A minibinder for a bacterial N-acetyltransferase

The binder covers an exposed strand of this bacterial N-acetyltransferase and the neighboring helix, where small glycines lie among long, charged arginines. Every structure and outcome here comes from prediction rather than measurement, and real binding may differ.

Target: MKLETGRTTRATPMSSMPSSRENDLATIRSATVADAVRIAELSGILGYPITAKTAAARLEYLLSRSEHLVVVAEITGVVGWVHASEQYVLESGLQCEIIGLVVAADQRARGIGRGLVGRVERWAAERGLEQLSVRSNITRSESHPFYERLGYVRTKTQHVYRKPI

Starting binder, of 88 residues: MLYKARFHDEERDRDVWFYAWPNDDDPGLDLGVLTDIRRASGRDDVHYVYARSAEELLANARDRLGFSPDEVARLERAIDEAEREARQ

Predicted structure:
Amino acid sequence: MKLETGRTTRATPMSSMPSSRENDLATIRSATVADAVRIAELSGILGYPITAKTAAARLEYLLSRSEHLVVVAEITGVVGWVHASEQYVLESGLQCEIIGLVVAADQRARGIGRGLVGRVERWAAERGLEQLSVRSNITRSESHPFYERLGYVRTKTQHVYRKPI
Amino acid sequence: MLYKARFHDEERDRDVWFYAWPNDDDPGLDLGVLTDIRRASGRDDVHYVYARSAEELLANARDRLGFSPDEVARLERAIDEAEREARQ
């Protein structure tokens, strides 16, 4: 074992194991309706099971509107997605929010989620927005450290009230 | 803490976005680069490369993303700044 000669991990035995180079590079691209099956599978991981048919219909709507961003991370296949939306709010102007973010469990090695969030941040910046928000379910303990490490500051906790119509 | 840097490569007419953030398991940084892929559709498709060391990120940027020597030098400076700030 060679001693560390810099700030790299290339001399560390476990980090020098041959691993697929495909895992270090992802394409982050706009979703298409053809992604509906995979998006639906991943949505089930997030706790929101939907059918491929439902995902396809929602993608057709979202992809037709400029205030929505739906992108996927692809290595060999789609391994994650993010949905972000902007809306014009009467009392506060343009707002931009990450609506949902999912990464496949076997791809939870760090980086894919950051890449998807980074893509949204780039999208928001290109639209002239100075901040991006996310609402994270208070019972999802993994989400809070993830966003905090990415520089998001927790500002408030909210209740959601629903009534059938 | 999160470090972010952005630069535009005039010769390649593309944007490069660099991110560095704390590693969960040790005092080092996780590093990421987003850069443009030009598609016929004009969509905002990008490549994203992740690494846990500066040497690995720079090699991937050079070998996988086709970064020029100038882009590599700019990325290297951004990595150095991120590491300096992380020590604060």

Each design changes the running best, initially this starting binder, and is compared with it.

1. Problem: Binder D36 forms a salt bridge with target R122, loop residue D45 touches target R29 and S30, and strand residue Y50 lies against target R110 and G111. E55 has no lasting contact. What do D36N, D45S, Y50R and E55D do? Solution: Computed binding goes down. N36 loses the salt bridge, S45 loses a hydrogen bond to the S30 backbone, and R50 brings positive charge near target R114. Any of these could contribute.

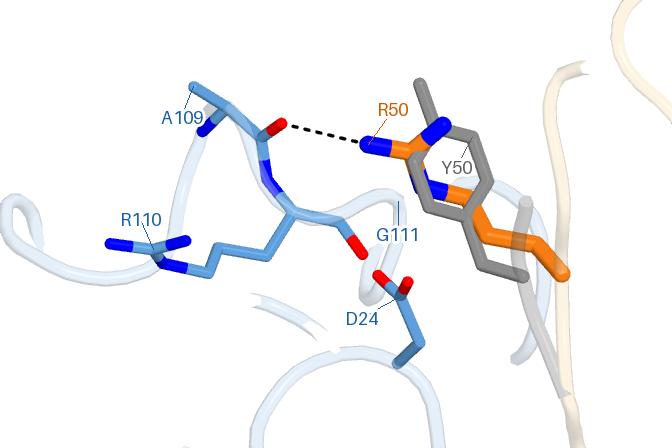
Y50R near target D24, R110 and G111, with the old side chain gray, the new one orange and target residues blue. Dashes in these pictures mark polar contacts in a single prediction; some don't hold up in repeat predictions, and the text doesn't count them.

2. Problem: Binder L2 touches target L150, L34 covers target G118, Y48 rests on target I28, G111 and G115, and R52 is near target R110. How do L2I, L34R, Y48W and R52K fare? Solution: This is a far poorer predicted binder, with no reliable placement on the target. Larger side chains may crowd the glycines, though no change is tested alone.

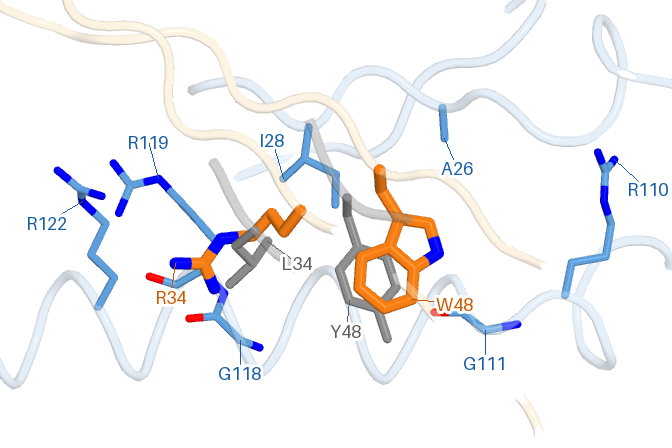
Y48W and L34R with target I28, G111, G118 and R122.

3. Problem: Binder strand residue P22 grazes target R149. What follows from P22Y? Solution: The prediction is about level, and the running best stays. Tyrosine also only brushes R149, so its ring apparently adds little.

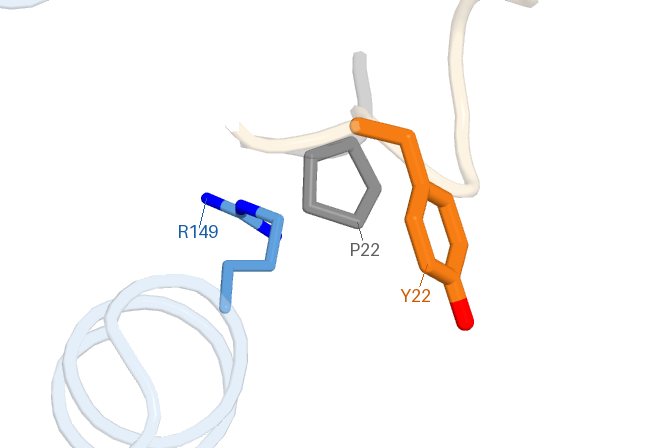
P22Y beside target R149.

4. Problem: Binder D36 pairs with target R122, I37 skims target T27, V46 sits against target I28, and R52 is near target R110. What about D36E, I37V, V46T and R52Q? Solution: The design is inferior by the score. E36 bridges target R119 and R122 but approaches negatively charged target E126, while T46 keeps the I28 contacts. The binder shifts, its Y19 leaving target G118 and its W21 leaving target L150, which may outweigh the added salt bridge.

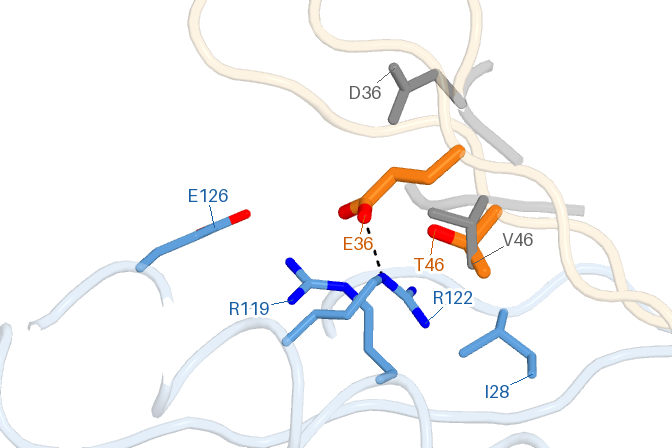
V46T and D36E with target I28, R119, R122 and E126.

5. Problem: Binder strand residue T35 lightly touches target R122. Does T35A matter? Solution: It comes out ahead in the prediction and becomes the running best. A35 makes no lasting contact, but binder D30 now leans on target R114 and binder Y48 gains a hydrogen bond to the target G115 backbone, while binder H47 leaves target T27. The benefit may be an indirect adjustment of fit.

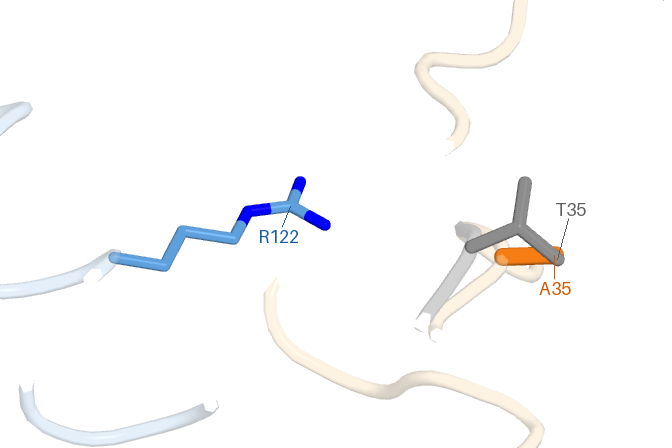
T35A near target R122.

6. Problem: Binder L2 touches target L150, D30 forms a salt bridge with target R114, D45 touches target R29, and R43 has no regular partner. What do L2W, D30V, R43K and D45A yield? Solution: Computed binding goes down sharply, and the binder's position becomes uncertain. Removing acids beside target arginines is one plausible cause, and tryptophan's bulk is another.

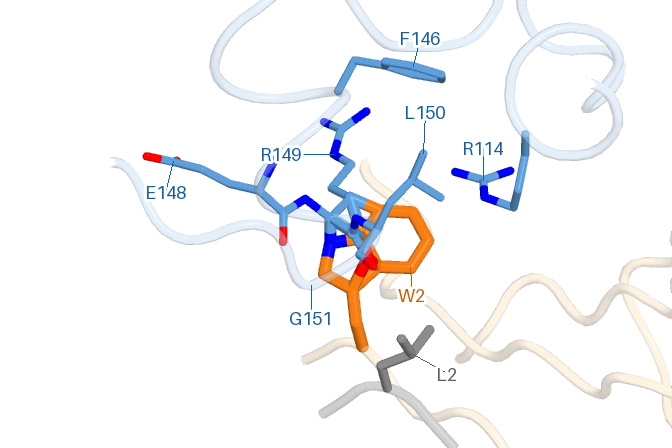
L2W near target R114, R149 and L150.

7. Problem: Binder strand residue D30 lies against target R114 and pairs with its charge. What does D30Y alone do? Solution: It is computed to be highly unfavorable, leaving no trustworthy arrangement of the complex. Tyrosine cannot form the salt bridge and may also be too large.

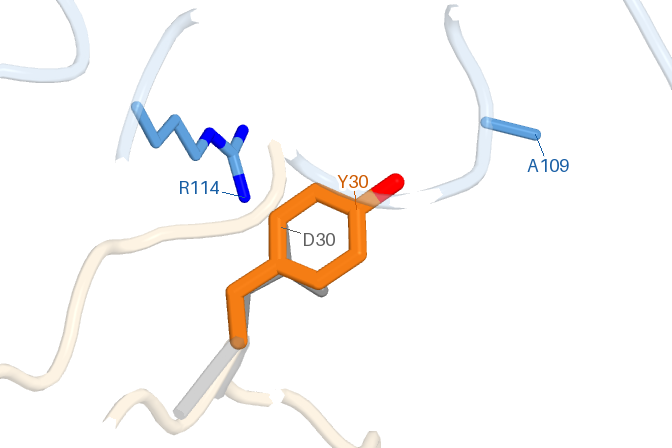
D30Y laid onto the earlier design's pose, with target A109 and R114.

8. Problem: Binder W21 touches target R114 and L150, V46 pairs with target I28, and Y50 lies on target R110 and G111 while hydrogen bonding to R114. L29 has no lasting contact. How do W21R, L29I, V46D and Y50F compare? Solution: The design falls far behind in the prediction, with no dependable binding position. Charges replacing nonpolar groups at binder positions 21 and 46 are plausible culprits, but neither is isolated.

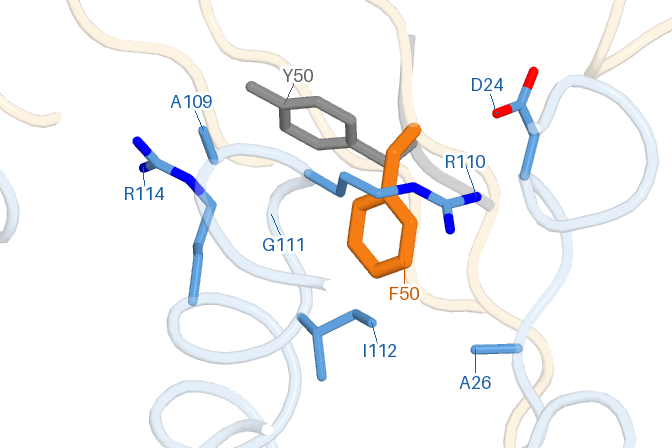
Y50F near target R110, G111 and R114.

9. Problem: Binder Y19 covers target G118, Y48 covers target G111 and G115, and both donate hydrogen bonds to the backbone there. D45 touches target R29, and Y50 hydrogen bonds to target R114. What comes of Y19H, D45N, Y48L and Y50F? Solution: The result is much inferior by the score and cannot be placed reliably. Histidine and leucine may cover the glycines less well, although the combined changes obscure the cause.

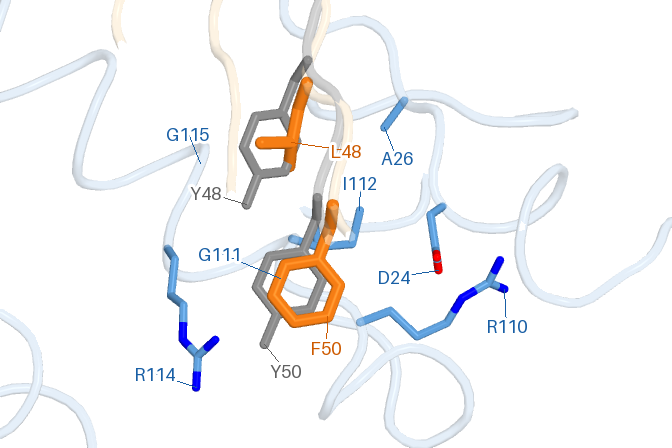
Y48L and Y50F with target R110, G111, R114 and G115.

10. Problem: Binder strand residue Y19 rests on target G118 and hydrogen bonds to its backbone. What happens with Y19F? Solution: Computed binding goes up, and F19 is carried forward. The ring still covers G118, and binder R64 gains contact with target R21. Glycine leaves the helix backbone accessible to a flat ring, and that fit seems to matter more than the hydroxyl.

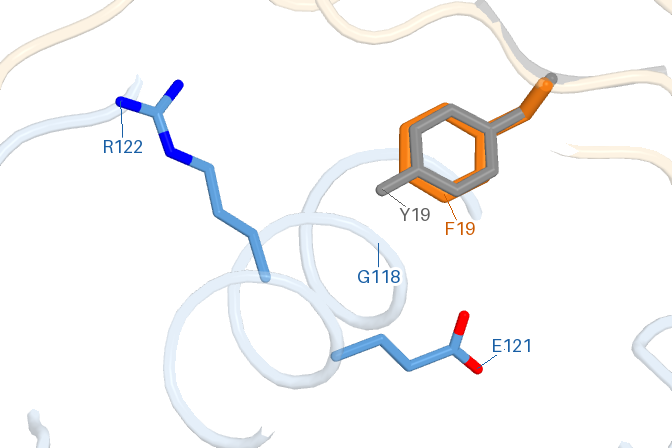
Y19F with target G118, E121 and R122.

11. Problem: Binder D30 now forms salt bridges with target K2 and R114. What is the effect of D30V alone? Solution: It is a much poorer predicted binder, without a credible docked position. Both compact valine and bulky tyrosine fare badly here, which points to the lost charge rather than size alone.

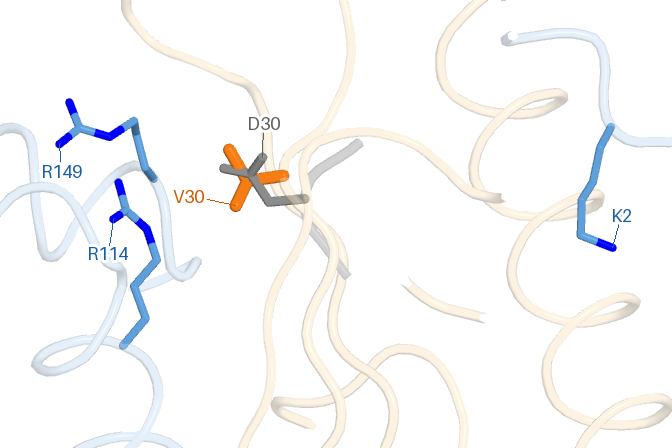
D30V with target K2, R114 and R149.

12. Problem: Binder Y48 hydrogen bonds to the backbone at target G111 and G115, Y50 lies on target R110 and G111, N60 in the binder's helix grazes target D24, and P27 has no regular partner. What do P27D, Y48F, Y50F and N60L give? Solution: The design is superior by the score, and all four changes join the running best. Both rings keep their resting places, F48 still pairs its backbone with target A26, and L60 settles against target D24. D27 makes no lasting contact. Credit cannot be divided, but the hydroxyls appear dispensable, and Y50F alone probably does not explain designs 8 and 9.

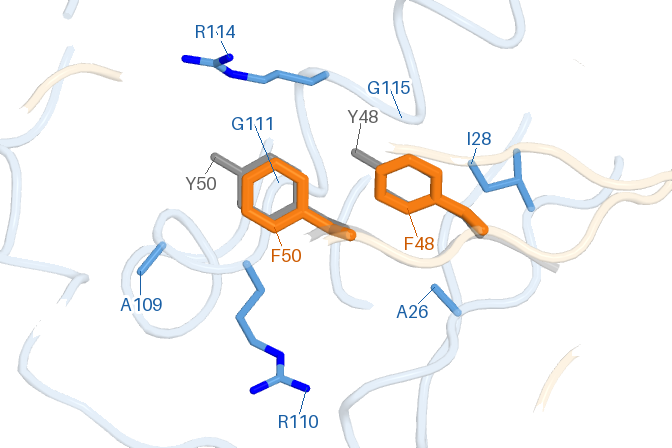
Y48F and Y50F with target I28, R110, G111 and G115.

13. Problem: Binder W21 touches target R114 and L150, D45 touches target R29, F48 covers target I28, G111 and G115, and L60 meets target D24. How do W21M, D45Q, F48A and L60H fare? Solution: Computed binding drops steeply, and the complex is poorly defined. Losing the rings at 21 and 48 could leave gaps, though the other changes may contribute.

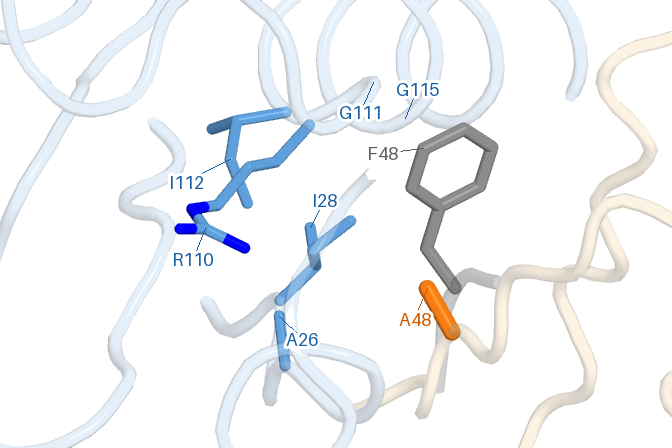
F48A with target I28, G111 and G115.

14. Problem: Binder loop residue G42 has no lasting target contact. What does G42R do? Solution: Computed binding is essentially unchanged, so the running best stands. Arginine finds no steady partner either, which probably explains the tie.

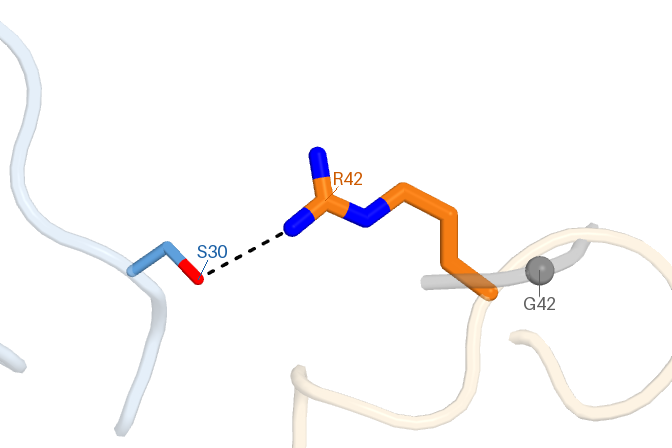
G42R near target S30.

15. Problem: Binder W17 lies against target R122, the P22 backbone hydrogen bonds to target R114, L34 covers target G118, and V49 touches target L25. What results from W17Q, P22Q, L34E and V49R? Solution: The combination is computed to be strongly unfavorable, with no convincing placement. Polar and charged groups probably suit these nonpolar contacts poorly, but no single change can be blamed.

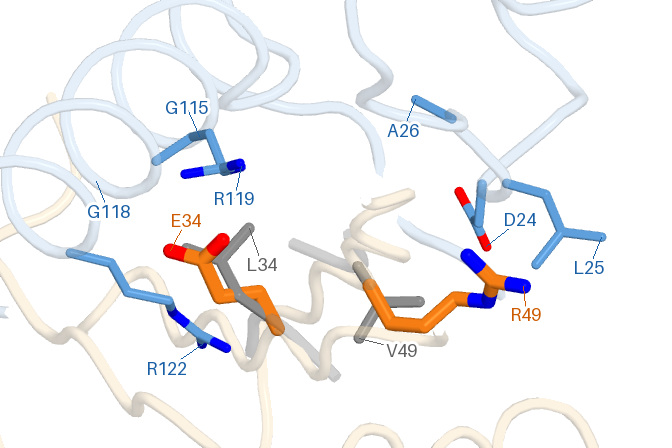
L34E and V49R with target L25, G118 and R122.

The best overall is design 12, which carries T35A, Y19F, P27D, Y48F, Y50F and N60L. It is a far better predicted binder than the start, with a confidently modelled interface.

Final binder: MLYKARFHDEERDRDVWFFAWPNDDDDGLDLGVLADIRRASGRDDVHFVFARSAEELLALARDRLGFSPDEVARLERAIDEAEREARQ

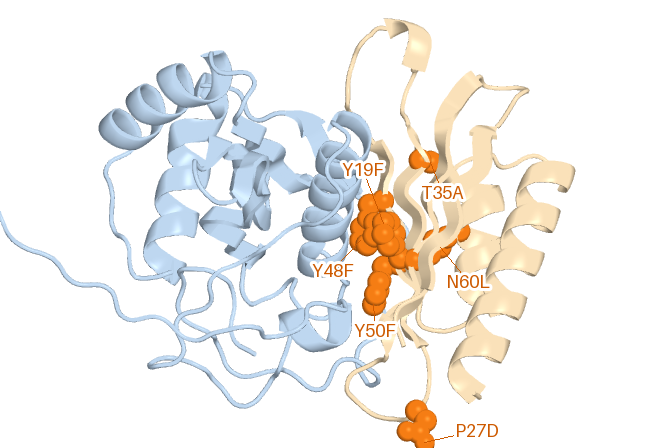
The final complex, with the target pale blue, the binder pale orange and side chains that differ from the start as orange spheres.

The predictions favor a binder strand that pairs, through positions 46 and 48, with the backbone of target I28 and A26. They favor nonpolar cover beside it: F48 and F50 around target G111 and G115, F19 and L34 over target G118, and V46 and V49 against target I28 and L25. Binder W17 lies along target R122, and W21 meets target R114 and L150. Most of these preferences rest on grouped changes, with only F19 tested alone.

Around this core, the predictions favor acids facing target arginines, most clearly binder D30 at target R114, along with binder D36 at target R122 and binder D24 at target R114 and R149. Alanine is preferred to threonine at binder position 35. They disfavor removing the acid at 30 and, less certainly, shrinking the aromatic rings or putting charges into the nonpolar contacts.